# Mutating a nanobody against a bacterial UPF0102 protein

The surface this nanobody covers on the bacterial UPF0102 protein GXX44_04550 comprises one face of a helix, an exposed strand edge and nearby loops. It mixes aromatic side chains with positively charged arginines.

Target sequence: MKNKRALGNLGEKKALEYLRNLGYDILAVNFYSQRGEIDIIAEDKGTLSFVEVKTRTGKKFGDPEESITLKKRERIVRTALYYLHSRGWPRLSCRFDVLTVKIDPKTGDTEFNLTRDAFQLEGDTYRYVG

Starting nanobody: QVQLVESGGGLAKPGGSLRLSCVATGTGGTPAVMGWYRQAPGKDRELVAEIFYGGLTRYADSVKGRFTISRDDAKNAVYLQMSDLKSEDTAVYYCNIEVVSVGVGYADSDDYWGQGTRVTVSS

Modelled complex:
Amino acid sequence: MKNKRALGNLGEKKALEYLRNLGYDILAVNFYSQRGEIDIIAEDKGTLSFVEVKTRTGKKFGDPEESITLKKRERIVRTALYYLHSRGWPRLSCRFDVLTVKIDPKTGDTEFNLTRDAFQLEGDTYRYVG
Amino acid sequence: QVQLVESGGGLAKPGGSLRLSCVATGTGGTPAVMGWYRQAPGKDRELVAEIFYGGLTRYADSVKGRFTISRDDAKNAVYLQMSDLKSEDTAVYYCNIEVVSVGVGYADSDDYWGQGTRVTVSS
Repeated sequence: MKNKRALGNLGEKKALEYLRNLGYDILAVNFYSQRGEIDIIAEDKGTLSFVEVKTRTGKKFGDPEESITLKKRERIVRTALYYLHSRGWPRLSCRFDVLTVKIDPKTGDTEFNLTRDAFQLEGDTYRYVG
Repeated sequence: QVQLVESGGGLAKPGGSLRLSCVATGTGGTPAVMGWYRQAPGKDRELVAEIFYGGLTRYADSVKGRFTISRDDAKNAVYLQMSDLKSEDTAVYYCNIEVVSVGVGYADSDDYWGQGTRVTVSS
């Protein structure tokens, strides 16, 4: 890979293919706002999934996964709430998924690790349920 | 033309209560987020409380348990019930709303601010 942007674009393309093969219906890609972005928005069997894609190269199986910081989670959640508001608050459950895409730079071999419901909406008074 | 009209500020004694109100007009719909910020002399503006359409709320740690935010979407209004007021709560309080517009693959948020209402808590 020549640069991080090209690697990220490849990882997102592979993530989309992987999710479609799992039966996800892709609703939006690279959905952004002034407060953050969501890599993939999809529906999985009646559940609205907000997916963060993490792309890596040169790491072995079993390497520790980098966690999503609290600040990054808050940005994702706020952008998801903007999406829901803009769509009239569809009557769907929602969750936040993390998909790691590991690409061998020599062979192009790809490994996926999908964590469903990796984090939740948290507020002072409610938990959001779509 | 978005306009925000704040009311309810004033003078209170420590331990007292005030209720702030803010009514938004010209938004073209229900704001995605409504909230209150405050700015004391010599300090940066800080979030006090915010409430999303759908009811999710967030509060600054300094006001949790003492302040309650609510919204009335039929009136496009947001309220801040302030209880157990302290001298540290003295500030100009600003109403804020976020109006979301939608394009393909994005949501823009535009922030609108009231002119501010002064709250003074003195012994």

Each effect comes from a computed assessment of a modelled interface, so neither structures nor outcomes are measured. Numbering runs sequentially along each chain, not by an antibody scheme. Every mutation is in the binder, and each step is compared with the baseline, the best design so far.

## Step 1: glutamate 98 to phenylalanine

Glu98 in CDR3 forms salt bridges with target Arg35 and Arg78 and a hydrogen bond with target Tyr82. The predicted effect of replacing it is strongly negative. No reliable pose emerges, probably because an uncharged ring cannot satisfy these polar partners.

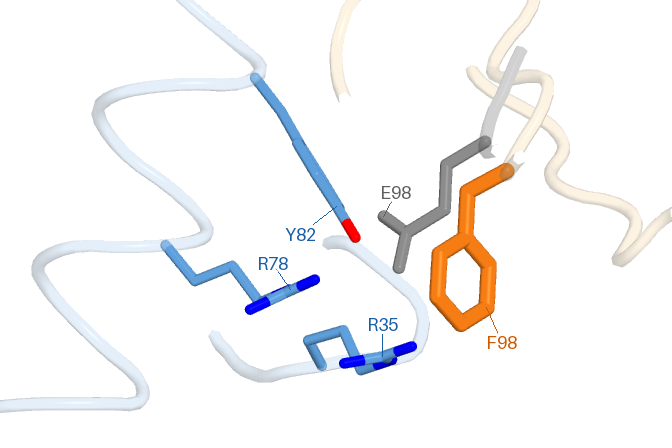
Glutamate 98 to phenylalanine, overlaid on the baseline pose near target Arg35, Arg78 and Tyr82, with the old side chain gray, the new orange and the target blue. In every panel, a dashed line is a polar contact in that particular model; the text goes by what most predictions agree on, which may be fewer bonds.

## Step 2: tyrosine 53 to isoleucine, threonine 57 to arginine, glycine 105 to phenylalanine, tyrosine 106 to serine

In CDR2, Tyr53 rests on target His85 and Trp89, while Thr57 grazes target residues 124 to 126. In CDR3, Gly105 makes a backbone hydrogen bond with target Tyr32, which Tyr106 also touches.

The combination is expected to hurt. Arg57 meets target Asp124 and Ser106 keeps its contact, but Ile53 loses His85 and Phe105 loses the backbone bond. Binder Thr30 also loses its hydrogen bond to His85. These losses may explain the decline, though no mutation is isolated.

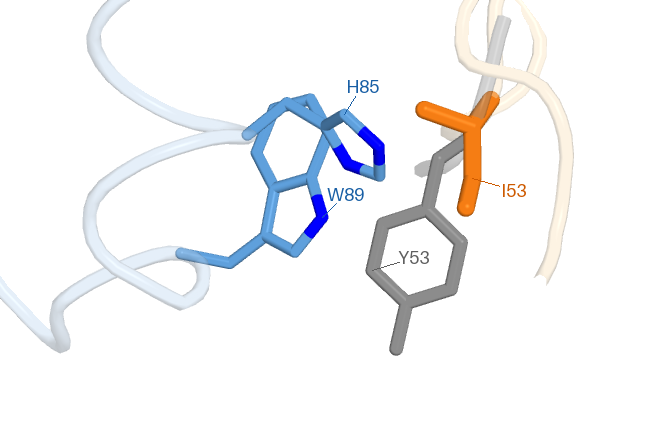
Tyrosine 53 to isoleucine, beside target His85 and Trp89.

## Step 3: tyrosine 53 to lysine, glycine 105 to leucine

Tyr53 again starts against target His85 and Trp89, and Gly105 bonded to target Tyr32. Here the predicted effect is negative. Both new residues keep those contacts and binder Phe52 gains Trp89, yet the bond from binder Thr30 to His85 disappears again, a possible shared cause.

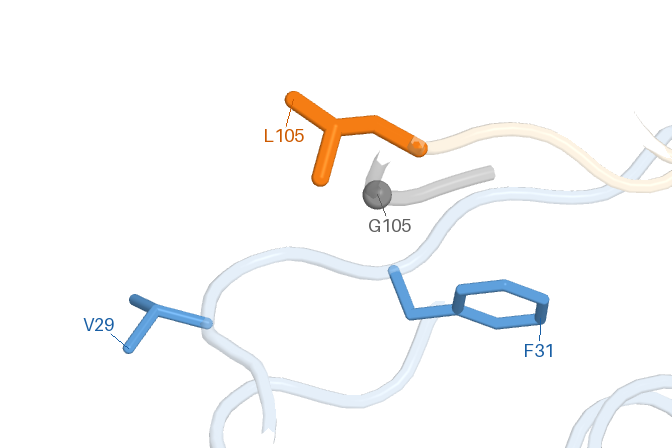
Glycine 105 to leucine, near target Val29 and Phe31.

## Step 4: glycine 55 to serine, arginine 58 to tyrosine, valine 102 to isoleucine, aspartate 111 to lysine

In CDR2, Gly55 brushes target Tyr126 and Arg58 lies near the like-charged target Arg78. In CDR3, Val102 contacts target Ser86 and Asp111 pairs with target Arg35.

Together the mutations are expected to hurt, and the pose becomes uncertain. Reversing the charge facing Arg35 is a plausible cause, but the other changes may contribute.

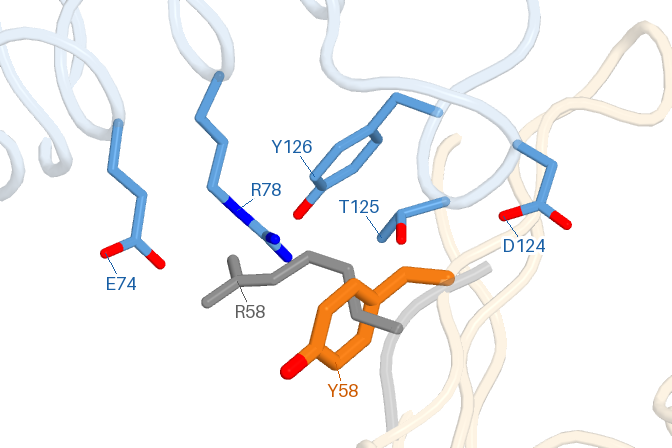
Arginine 58 to tyrosine, near target Glu74, Arg78 and Tyr126.

## Step 5: valine 33 to aspartate, alanine 107 to methionine

Val33 in CDR1 lightly touches target Arg78 and Tyr82. Ala107 in CDR3 sits against target Phe31 and Tyr82, its backbone bonded to target Tyr32.

A large negative effect is predicted, with no dependable pose. Aspartate may be costly to bury, or methionine too long for the space alanine occupies.

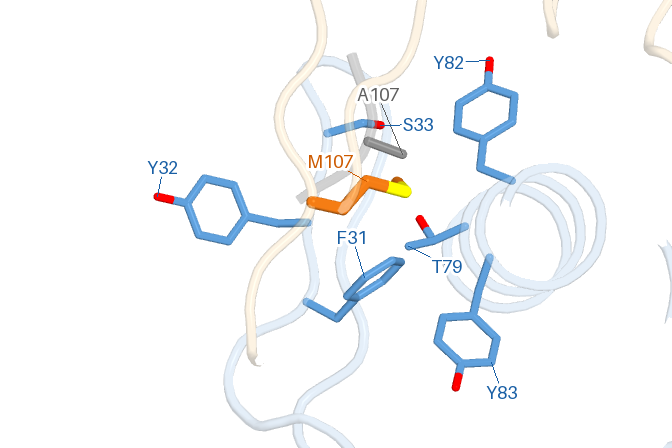
Alanine 107 to methionine, among target Phe31, Tyr32 and Tyr82.

## Step 6: glutamate 50 to arginine, leucine 56 to serine

In CDR2, Glu50 forms a salt bridge with target Arg78, and Leu56 lies against target Leu81 and Tyr126. This pair is expected to hurt badly. The binder is no longer placed with confidence, perhaps because Arg50 turns attraction into repulsion while Ser56 gives up nonpolar contact.

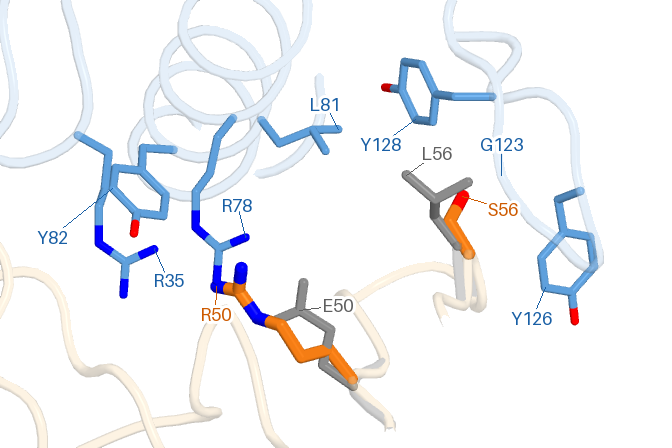
Glutamate 50 to arginine and leucine 56 to serine, overlaid on the baseline pose near target Arg78, Leu81 and Tyr126.

## Step 7: threonine 57 to proline

Thr57 only skims target Asp124, Thr125 and Tyr126. The predicted effect is neutral. Proline just brushes Tyr126, suggesting that little depends on this side chain.

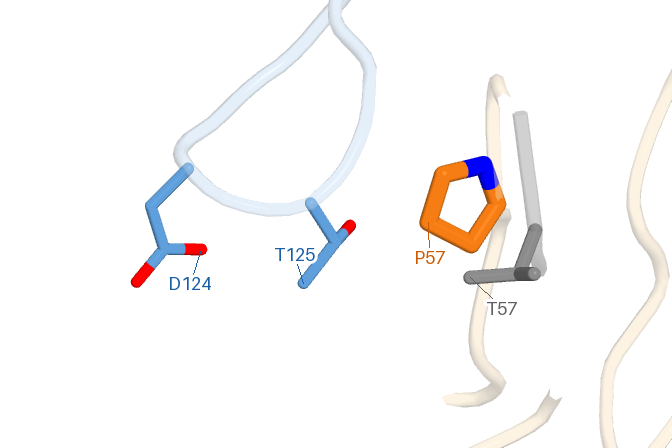
Threonine 57 to proline, near target Asp124 and Thr125.

## Step 8: leucine 56 to alanine

Leu56 contacts target Leu81 and Tyr126. Shortening it is expected to make little difference. Alanine keeps only Tyr126, so the Leu81 contact seems dispensable here. That points toward Arg50 as the problem in step 6, although serine is more polar than alanine.

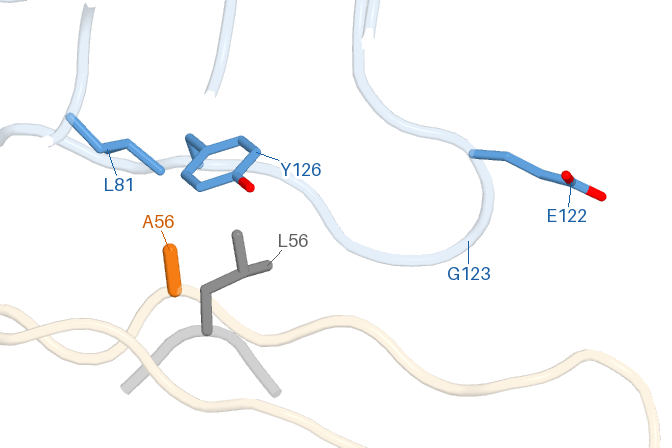
Leucine 56 to alanine, beside target Leu81 and Tyr126.

## Step 9: valine 33 to serine, phenylalanine 52 to arginine, tyrosine 53 to arginine, alanine 107 to methionine

Val33 grazes target Arg78 and Tyr82, and Phe52 in CDR2 leans on target Arg78 and Leu81. Tyr53 covers target His85 and Trp89, while Ala107 meets target Phe31, Tyr32 and Tyr82.

The predicted effect is sharply negative, leaving no trustworthy pose. Added positive charge may be repelled by Arg78, and Met107 recurs from step 5, but neither explanation is tested alone.

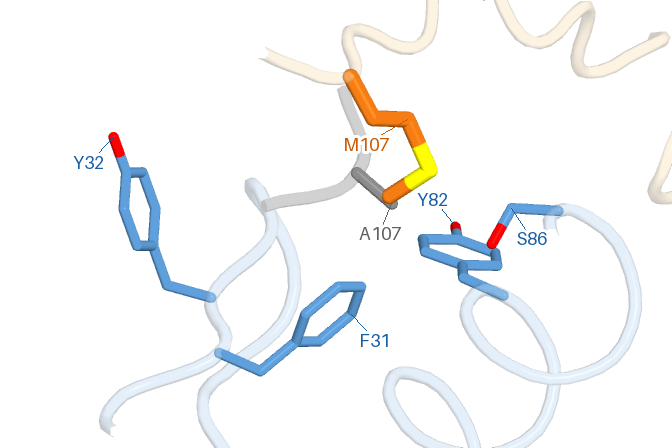
Alanine 107 to methionine, overlaid on the baseline pose near target Phe31, Tyr32 and Tyr82.

## Step 10: threonine 57 to asparagine

Thr57 has only glancing contact with target residues 124 to 126. Essentially no change is predicted. Asparagine is similarly peripheral, just reaching target Glu122 and Thr125.

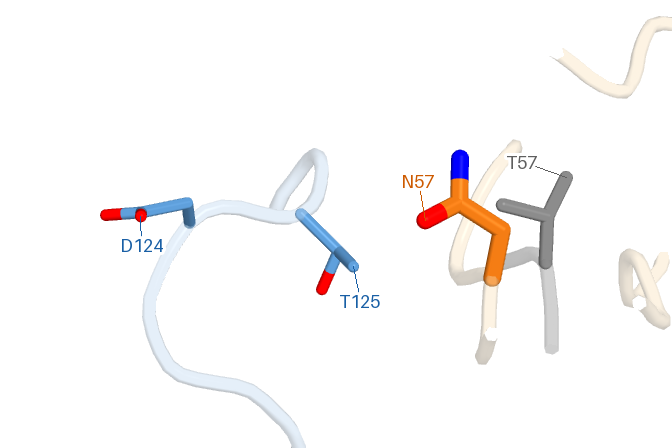
Threonine 57 to asparagine, near target Asp124 and Thr125.

## Step 11: threonine 57 to arginine, tyrosine 106 to serine

Thr57 skims the same target loop, and Tyr106 lies on target Tyr32. The pair is expected neither to help nor to hurt. Arg57 approaches the like-charged target Arg127, and Ser106 retains Tyr32. Both mutations appear in step 2, so that decline probably involves Ile53 or Phe105. The starting design remains the baseline.

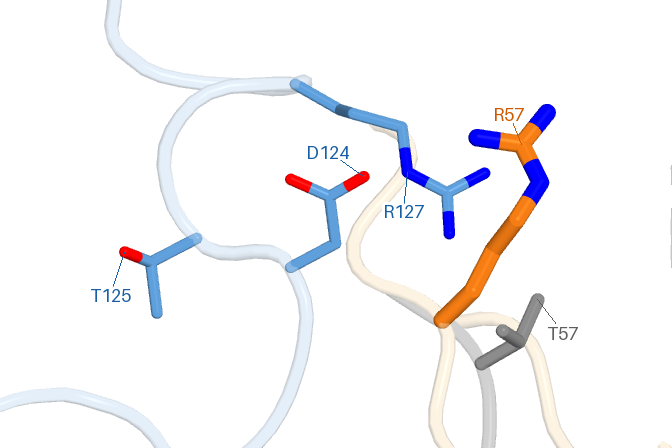
Threonine 57 to arginine, near target Asp124, Thr125 and Arg127.

## Step 12: tyrosine 53 to alanine

Tyr53 lies against target His85 and Trp89. Removing its ring is expected to help, and this variant becomes the baseline.

Ala53 touches only Trp89. Binder Phe52 now reaches Trp89 too, and binder Asp108 gains a hydrogen bond to target Gln34. A small side chain may let the binder settle more comfortably. The new Phe52 contact is unlikely to be the whole explanation, since step 3 also produces it.

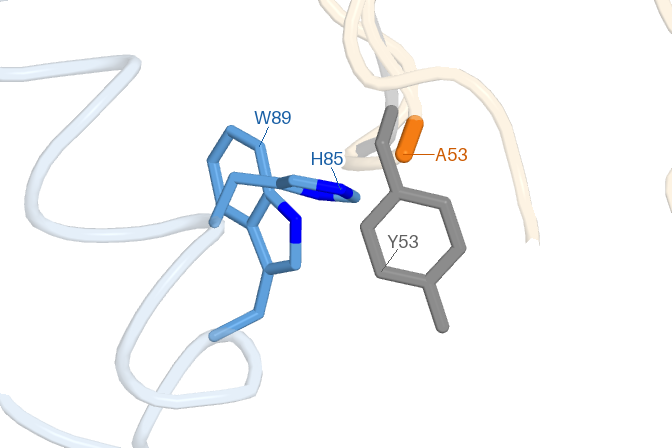
Tyrosine 53 to alanine, beside target His85 and Trp89.

## Step 13: valine 33 to phenylalanine, glycine 55 to glutamate

Val33 makes marginal contact with target Arg78 and Tyr82, while Gly55 has no consistent partner. The predicted effect is positive, and both mutations are carried forward.

Phe33 packs against target Arg78, Leu81, Tyr82 and Tyr126, apparently filling space that valine leaves open. Glu55 hydrogen-bonds to target Trp89, touches target Pro90 and pairs backbones with target Val129. Binder Phe52 trades Arg78 for target His85. Either mutation, or both, could supply the gain.

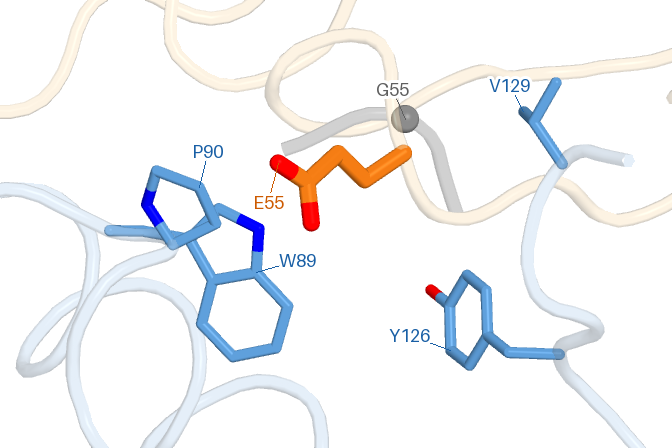
Glycine 55 to glutamate, among target Trp89, Pro90, Tyr126 and Val129.

## Step 14: phenylalanine 33 to tryptophan, serine 109 to tyrosine

Phe33 nestles among target Arg78, Leu81, Tyr82 and Tyr126. Ser109 in CDR3 touches Tyr82 and bonds to target Gln34 through both backbone and side chain.

These mutations are expected to hurt greatly. Trp33 loses Tyr82, while Tyr109 reaches target Arg35 but loses the side-chain bond to Gln34. Hydrogen bonds from binder Thr30 to target His85 and binder Glu50 to Tyr126 also vanish. The added bulk may push the interface out of alignment.

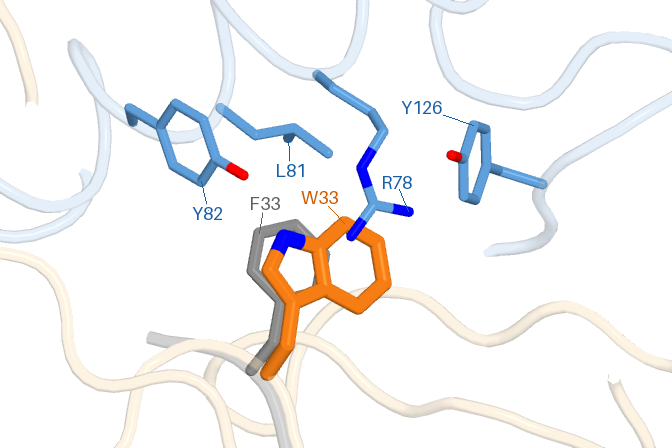
Phenylalanine 33 to tryptophan, among target Arg78, Leu81, Tyr82 and Tyr126.

## Step 15: glutamate 55 to serine

Glu55 engages target Trp89, Pro90 and Val129. A negative effect is predicted, so the baseline keeps glutamate. Serine retains only the backbone bond to Val129, and binder Thr57 gains contact there. Losing Trp89 and Pro90 may be costly in this particular setting.

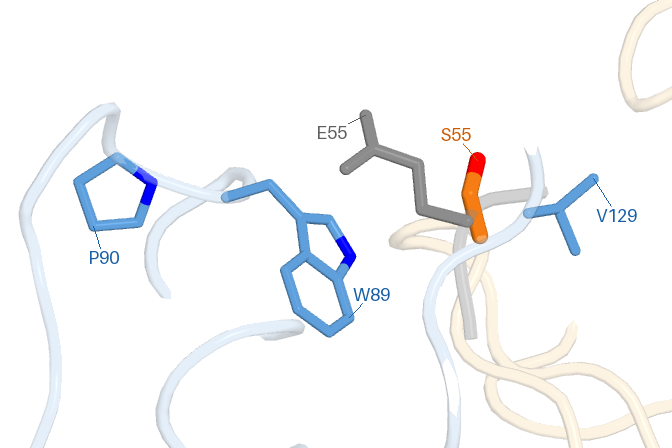
Glutamate 55 to serine, near target Trp89, Pro90 and Val129.

## Step 16: alanine 32 to valine, alanine 53 to serine, glutamate 55 to glycine, glycine 105 to valine

Ala32 in CDR1 touches target His85, and Ala53 touches target Trp89. Glu55 contacts target Trp89, Pro90 and Val129, while Gly105 pairs backbones with target Tyr32.

The set is expected to help and becomes the baseline. Val32 adds target Tyr82, Ser53 hydrogen-bonds to His85, and Gly55 and Val105 preserve the backbone bonds. Binder Thr30 gains packing against His85, and binder Leu56 against target Arg127.

A closer fit around His85 may contribute, but no mutation can be credited alone. Glutamate is evidently not essential at 55, and the contacts do not explain why glycine is tolerated here when serine fares worse in step 15.

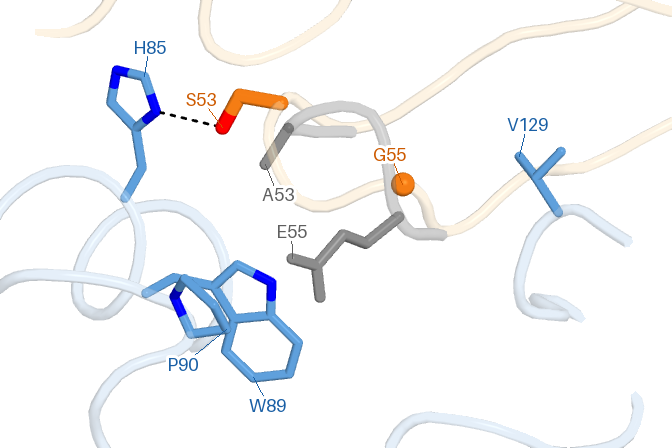
Glutamate 55 to glycine and alanine 53 to serine, near target His85, Trp89, Pro90 and Val129.

## The resulting design

Step 16 gives the best design overall, predicted to be far better than the start, with a confidently modelled interface. It differs from the start by Val32, Phe33, Ser53 and Val105, position 55 having returned to glycine.

Final nanobody: QVQLVESGGGLAKPGGSLRLSCVATGTGGTPVFMGWYRQAPGKDRELVAEIFSGGLTRYADSVKGRFTISRDDAKNAVYLQMSDLKSEDTAVYYCNIEVVSVGVVYADSDDYWGQGTRVTVSS

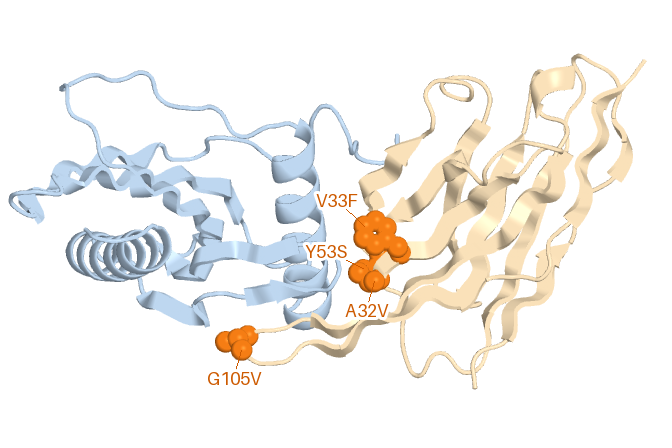
The final complex, with the target pale blue, the binder pale orange and side chains that differ from the start as orange spheres.

## What this target wants from a binder

The predictions favor acidic side chains facing target Arg35 and Arg78, supplied by binder Glu98 and Glu50. On the helix face around target Leu81, Tyr82 and His85, they favor nonpolar packing from binder Val32, Phe33 and Phe52, with a small alanine or serine at binder position 53.

Backbone pairing holds both flanks of the modelled interface. Binder Val105 and Ala107 bond to target Tyr32, while binder Gly55 and Thr57 bond to target Val129 and Arg127. Binder positions 56, 57 and 106 tolerate substitution in the starting design, though 56 and 57 are more engaged in the final one.

The clearest change to avoid is replacing binder Glu98 with an uncharged ring. Evidence from combined mutations also argues against positive charge facing Arg35 and Arg78, extra bulk at binder positions 107 and 109, and anything larger than phenylalanine at binder position 33.